The target is a GNAT-family acetyltransferase from Bacillota. Its site consists mostly of strands, which carry the acidic Glu18, Glu21 and Glu35 and the hydrophobic Ile33 and Ile68, together with Val70 in a loop and Ser72 in a helix.

Target sequence: MEFKEETSRIVLLDEGKEIGEITWSTDGGDGLIVEHTGVDGTYRGQGLAGKLVAEVVAYARRNDKKIIPVCSYAKKEFERTPDYEDVWKK

The binder is a nanobody, starting from: EVQLVESGGGLVQPGGSLTLSCAASGSISSIIYEAWYRQAPGKKRELVAGITSEGGEVYADSVKGRFTISRDNAKNSVYLQMNSLRAEDTAVYYCAVRGKFGHGYDHWGQGTLVTVSS

Predicted starting complex, target first:
């Protein structure tokens, strides 16, 4: 499985098949509004959605951005992950 | 394809109120996020408010407590209630949607002008 950065999203691929994504938009400043975190139902139970959130966090850090976690999954991940506090735009 | 029609813009006095509407039509089953952005002359387009398919809401700091986003799924419409309007809220307001497995915002409306002036 591999992650692929695209314009305003990161895609999770399994042998070229898109099985998950995390999407964002800009707030007009340094904020990335995380809108959706989704994984194909047949791939659930492997922690893949959490890995998608980790990937957008890494993206934000390397691009000097902050994250506004609006989708429910991303919000829960930020609430339970102290390491994300430095990129959390509240 | 998706079509978006904004309405409700106009001229209003400071302290006044307006309700903006965004009606979506076409292939709308994949919409996962809807937002209002605004752009004043000579400025970058900026977020005003957004709402996820799950009902999660986000607001720009400059509009928190004054603006409310809401969605009516039966009408495929998103509303922006704007209260306590200020001159700084003068801008063209755009409705935008994000589709599932899409790249950025897939569709934008034409915009509706809001002018706040005494």
């Amino acid at each position: 499985m591999e992650f692929k950065e695209e314009t305003s999203r990161i895609v999770l691929l399994d042998e070229g098949k898109e099985i998950g994504e995390i999407t964002w938009s800009t707030d007009g400043g340094d904020g990335l509004i995380v809108e959706h975190t989704g994984v194909d139902g047949t791939y659930r139970g492997q922690g893949l959605a959490g890995k998608l959130v980790a990937e957008v966090v890494a993206y934000a850090r390397r691009n000097d951005k902050k994250i506004i976690p609006v989708c429910s999954y991303a919000k829960k991940e930020f609430e339970r992950t102290p390491d994300y506090e430095d990129v959390w735009k509240k | 394809e998706v079509q978006l029609v904004e309405s409700g813009g106009g001229l209003v006095q400071p302290g006044g109120s307006l309700t903006l509407s965004c009606a979506a039509s076409g292939s709308i089953s994949s919409i996962i996020y809807e937002a209002w952005y605004r752009q004043a002359p000579g400025k970058k387009r900026e977020l005003v408010a957004g709402i996820t398919s799950e009902g999660g809401e986000v607001y720009a700091d400059s509009v928190k407590g004054r603006f409310t986003i809401s969605r009516d799924n039966a009408k495929n419409s998103v509303y922006l209630q704007m209260n306590s309007l200020r001159a700084e809220d003068t801008a063209v307001y755009y409705c935008a949607v994000r589709g599932k497995f899409g790249h950025g915002y897939d569709h934008w409306g034409q915009g509706t002008l809001v002018t706040v002036s005494s």

All structures and outcomes here are computed predictions, not measurements. Numbering is sequential along each chain rather than by an antibody scheme, and residues below are the binder's unless marked as the target's.

## Candidate 1

Problem: What do Arg98Pro and Gly102His in CDR3 do to the starting design?

Solution: They are predicted to weaken binding and are dropped. Proline cannot reproduce arginine's salt bridge to target Glu35 or its hydrogen bond to the target Trp24 backbone. Positions 101 and 102 also lose backbone hydrogen bonds, suggesting a disturbed loop.

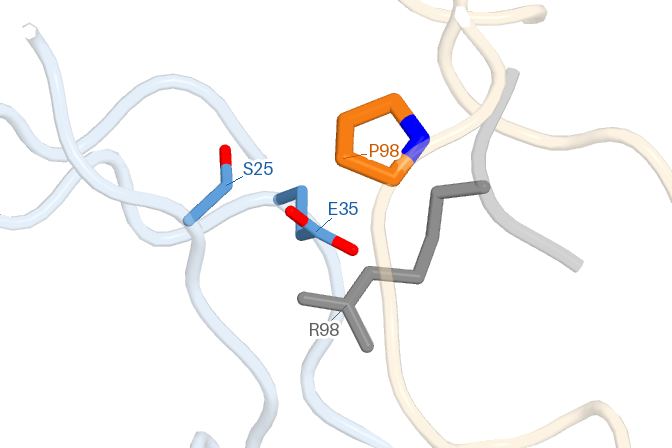
Arg98Pro near target Ser25 and Glu35, with the old binder laid onto the new pose (old side chain gray, new orange, target blue). Dashes in these pictures mark polar contacts in a single prediction; the text follows the consensus of the predictions, so the two can differ.

## Candidate 2

Problem: How do Arg98Lys and His103Gly in CDR3 fare?

Solution: The pair is predicted to be harmless but offers no gain, and is not kept. Lysine, also long and positive, preserves the links to target Glu35 and Trp24. Glycine gives up histidine's hydrogen bond to target Glu6, which appears dispensable.

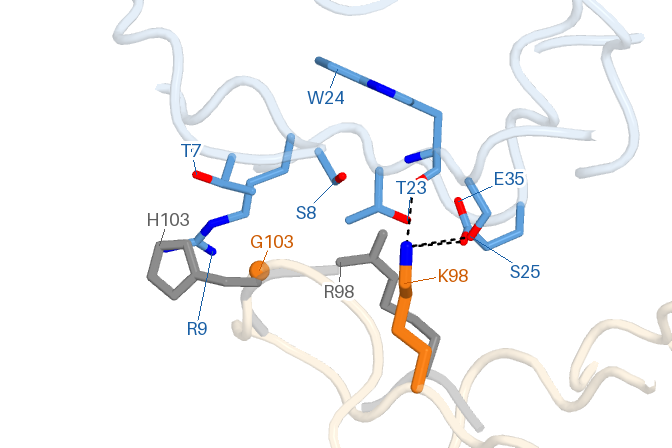
Arg98Lys and His103Gly with target Thr7, Trp24, Ser25 and Glu35.

## Candidate 3

Problem: What follows from Lys100Thr, His103Asn and Asp106Asn in CDR3?

Solution: Predicted binding is about unchanged, so the working design stays. Thr100 gains a hydrogen bond to target Glu21, perhaps offsetting the lost contact with target Glu6 and Tyr105's lost packing against target Ser25.

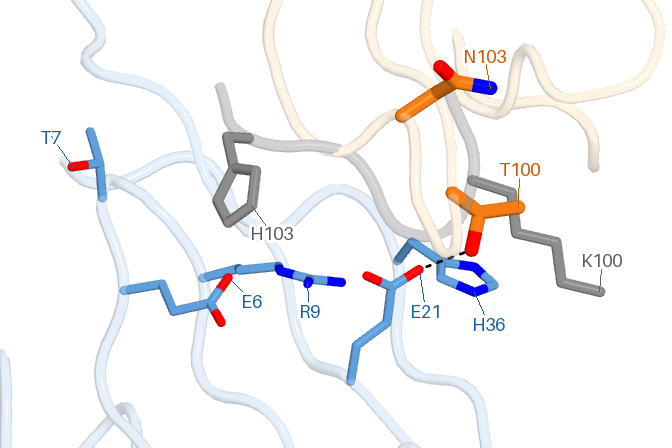
Lys100Thr and His103Asn with target Glu6 and Glu21.

## Candidate 4

Problem: What happens with Tyr33Ala in CDR1 and Gly56Pro in CDR2?

Solution: This is a far poorer predicted binder and is discarded. It cannot be placed reliably on the target, so its contacts are unknown. Alanine removes a ring that lay against target Ile33 and Glu35, while proline restricts the backbone; either could be responsible.

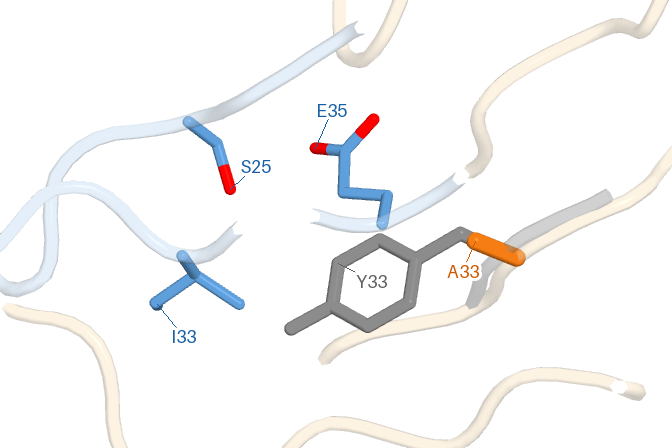
Tyr33Ala, laid onto the earlier design's pose, with target Ile33 and Glu35.

## Candidate 5

Problem: How does Tyr33His in CDR1 do with Phe101Tyr and Gly102Gln in CDR3?

Solution: The modelled interaction gets weaker, and none is kept. His33 still meets target Glu35 but loses target Ile33, plausibly because its ring is smaller and more polar. Tyr101 and Gln102 only graze the surface, losing backbone hydrogen bonds to target Glu21 and Arg9.

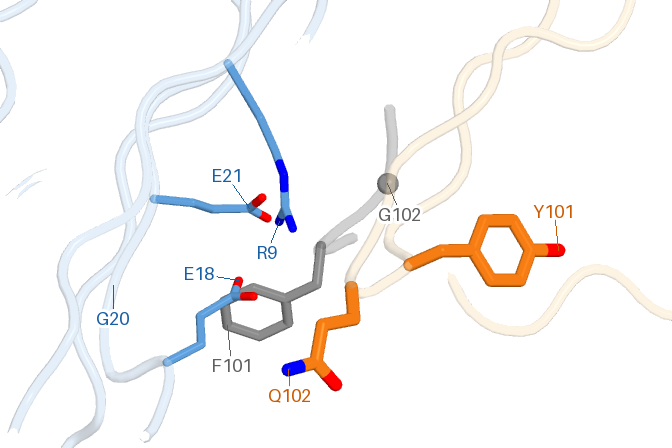
Phe101Tyr and Gly102Gln with target Arg9, Glu18, Gly20 and Glu21.

## Candidate 6

Problem: What is the effect of Arg98Asn and His103Glu in CDR3?

Solution: They are predicted to destabilize the complex greatly and are dropped. Asn98 hydrogen-bonds to target Glu35 but cannot form a salt bridge, and Glu103 loses hold of target Glu6. Removing a positive charge while adding a negative one probably suits this acidic surface badly.

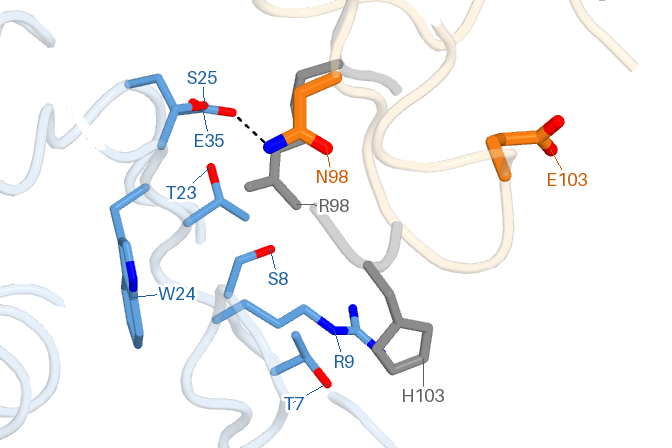
Arg98Asn and His103Glu with target Thr23, Trp24 and Glu35.

## Candidate 7

Problem: What comes of Glu57Phe in CDR2 with Arg98Tyr and Gly104Leu in CDR3?

Solution: The set is predicted to be very harmful and is discarded. No dependable binding geometry emerges. Losing the charge at 98 is a plausible cause, though added bulk at 57 or 104 may contribute.

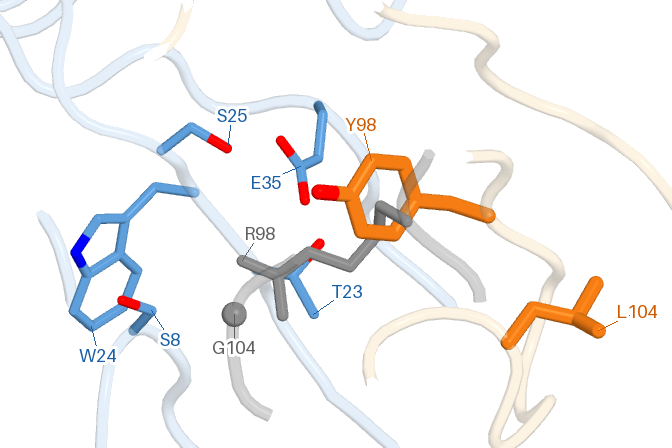
Arg98Tyr and Gly104Leu with target Ser8, Trp24 and Glu35.

## Candidate 8

Problem: How do Tyr33Phe in CDR1 and Gly56Phe in CDR2 fare?

Solution: They are predicted to strengthen binding, and both enter the working design. Phe33 keeps the packing against target Ile33 and Glu35 without a hydroxyl. Where glycine only brushed target Val70, Phe56 rests on target Ser72. That added surface may explain the gain, although Phe101 loses its packing against target Glu21.

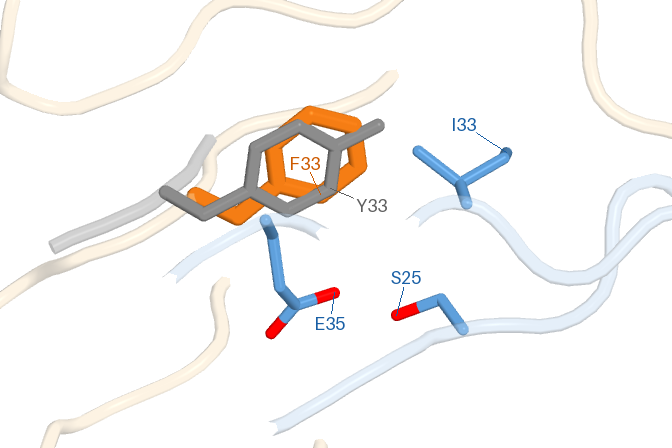
Tyr33Phe with target Ser25, Ile33 and Glu35.

## Candidate 9

Problem: What do Arg98Lys and Phe101Tyr in CDR3 do?

Solution: Together they are predicted to stabilize the complex, and both are kept. Lys98 retains the salt bridge to target Glu35 and trades a hydrogen bond to target Ser8 for one to target Ser25. Neither ring at 101 makes steady contact in this comparison. Elsewhere, Thr52 picks up target Glu35 and His103 picks up target Glu6. Lysine brought no gain in candidate 2, so it cannot simply take the credit.

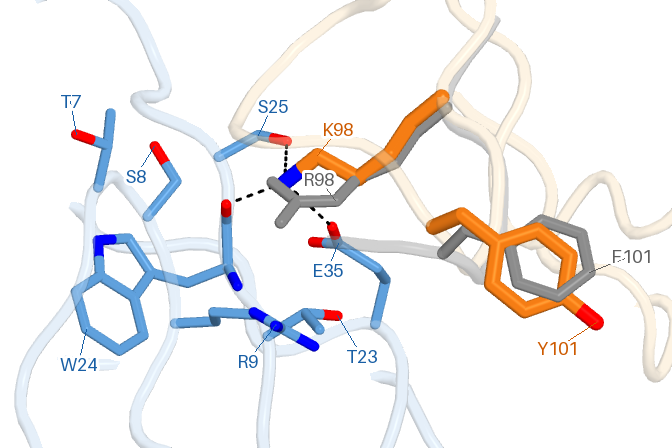
Arg98Lys and Phe101Tyr with target Ser8, Trp24, Ser25 and Glu35.

## Candidate 10

Problem: What does Val58Tyr in CDR2 do alone?

Solution: It is predicted to be helpful and is carried forward. Valine touched target Val70, whereas tyrosine reaches target Ile33 and Ile68, a hydrophobic patch that likely suits a broad ring. Phe56 now covers target Val70. The gain comes despite framework residues Tyr37 and Leu47 losing their hydrogen bonds to the target backbone.

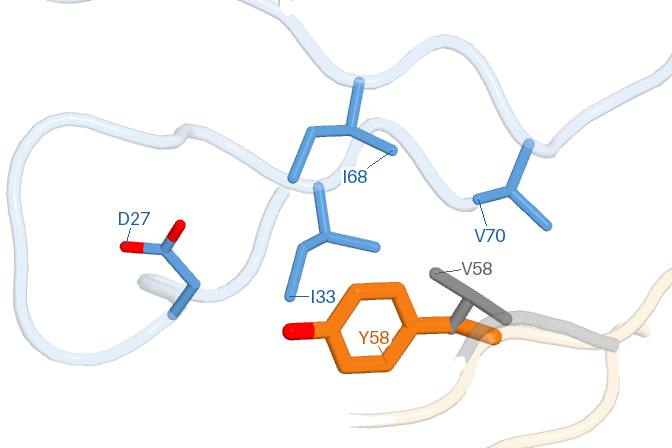
Val58Tyr with target Ile33, Ile68 and Val70.

## Candidate 11

Problem: What follows from Thr52Asn in CDR2 with Tyr101Phe and His103Gly in CDR3?

Solution: The modelled interaction holds about level, and the working design stays. Asn52 replaces packing against target Glu35 with a hydrogen bond to its backbone. Possibly balancing this, Phe101 keeps target Glu21 but lacks the contacts Tyr101 now makes with target Glu18 and Gly20. Position 103 remains peripheral.

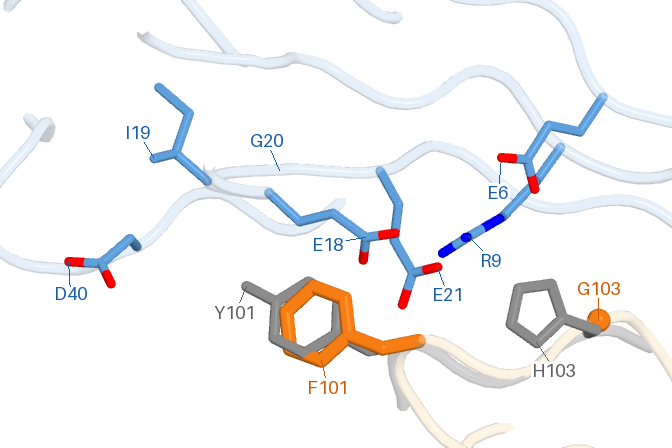
Tyr101Phe and His103Gly with target Glu6, Arg9, Glu18, Gly20 and Glu21.

## Candidate 12

Problem: What if Thr52Asn and Tyr101Phe come with Gly99Leu in CDR3 instead?

Solution: This is a better predicted binder and becomes the working design. Asn52 again bonds to the target Glu35 backbone, and Phe101 lies along target residues Glu18 through Glu21, adding Ile19. Leu99 makes no lasting contact but may steady the loop by replacing a flexible glycine. Unlike candidate 11, this one also retains His103, so leucine's role is not isolated.

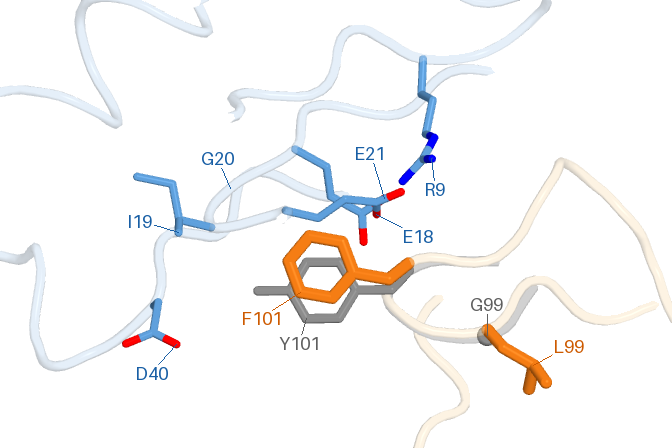
Tyr101Phe and Gly99Leu with target Glu18, Ile19, Gly20 and Glu21.

## Candidate 13

Problem: What does Ile32Leu in CDR1 do alone?

Solution: It is predicted to weaken binding sharply and is dropped. Isoleucine touches target Thr23 and His36, while leucine keeps only the latter. Phe101 also loses target Glu18 and Ile19. The two side chains are isomers, so the position of the branch probably matters for the fit.

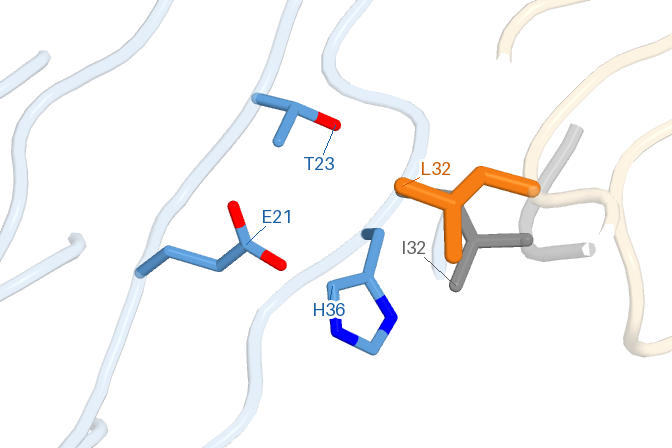
Ile32Leu with target Glu21, Thr23 and His36.

## Candidate 14

Problem: How do Tyr58Trp in CDR2 and His103Arg in CDR3 fare?

Solution: They are predicted to be about neutral and are not kept. Trp58 adds target Asp27 and Val70, but Phe56 loses the latter. Arg103 forms a salt bridge with target Glu18 while approaching the like-charged target Arg9, so gains and costs may cancel.

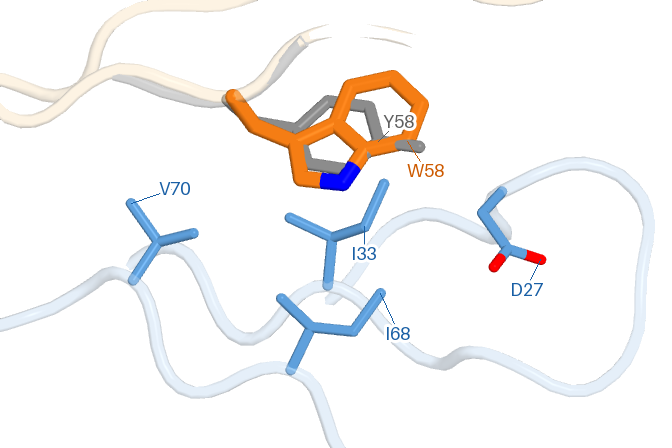
Tyr58Trp with target Asp27, Ile33, Ile68 and Val70.

## Candidate 15

Problem: What is the effect of His103Tyr and Tyr105Leu in CDR3?

Solution: The modelled interaction gets weaker, so both are dropped. Position 103 only skims the target before and after. Leu105 lacks the hydroxyl to hydrogen-bond with target Ser25, which may be the larger cost, though Phe56 also slips off target Val70.

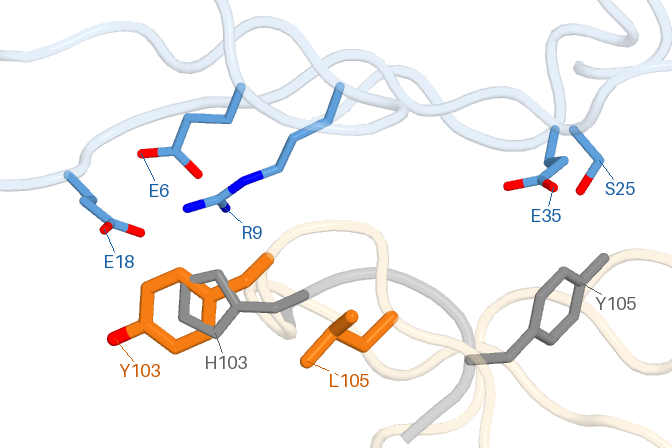
His103Tyr and Tyr105Leu with target Glu6, Arg9, Glu18 and Ser25.

## Candidate 16

Problem: What comes of Tyr58Ile in CDR2 with Lys100Arg and Phe101Tyr in CDR3?

Solution: The set is predicted to be harmful and is not kept. Ile58 still covers the hydrophobic patch, the framework hydrogen bonds return, and position 100 remains marginal. However, Tyr101 loses its hold along target Glu18 through Glu21, and Tyr105 its bond to target Ser25. Tyr101 was part of a gain in candidate 9, so any cost probably depends on its neighbors.

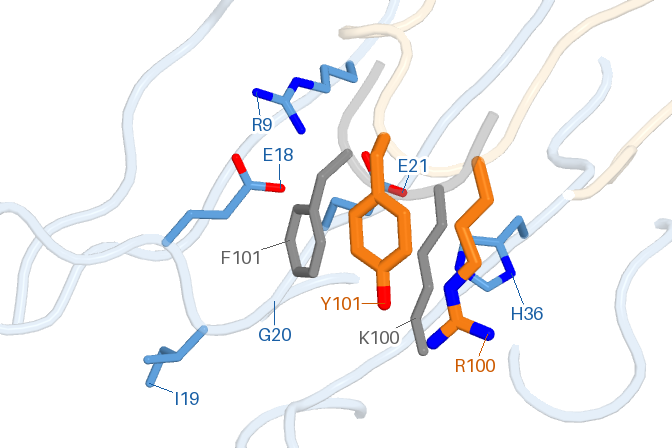
Phe101Tyr and Lys100Arg with target Glu18, Ile19, Gly20, Glu21 and His36.

## What the target wants

The best design overall is candidate 12, a far better predicted binder than the start, with a confidently modelled interface. It carries Tyr33Phe, Thr52Asn, Gly56Phe, Val58Tyr, Arg98Lys and Gly99Leu.

Final sequence: EVQLVESGGGLVQPGGSLTLSCAASGSISSIIFEAWYRQAPGKKRELVAGINSEGFEYYADSVKGRFTISRDNAKNSVYLQMNSLRAEDTAVYYCAVKLKFGHGYDHWGQGTLVTVSS

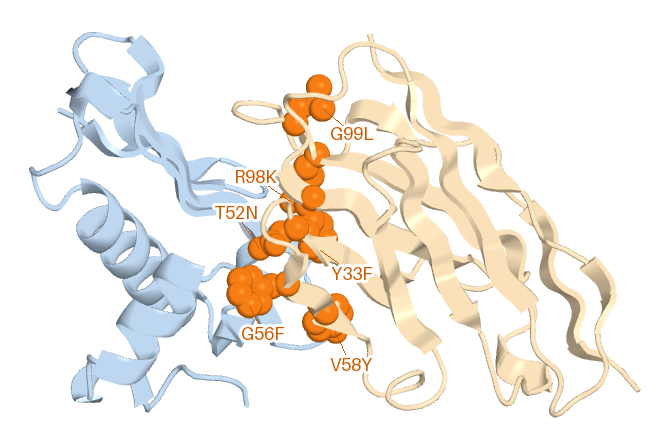
The final complex, with the target pale blue, the binder pale orange and side chains that differ from the start as orange spheres.

The predictions favor a long, positive side chain at 98 facing target Glu35, isoleucine at 32 against target Thr23 and His36, and an aromatic ring at 58 over target Ile33 and Ile68. On evidence from combined mutations, they also favor phenylalanine at 33, 56 and 101, with leucine at 99. Hydrogen bonds complete the modelled interface: Asn52 to the target Glu35 backbone, Tyr105 to target Ser25, and the never-varied Glu54 to target Ser72.

Position 103 tolerates several side chains, though an acidic one is suspect. The predictions argue against leucine at 32 and, less directly, against removing the charge at 98, shrinking the side chain at 33 or giving up the tyrosine at 105.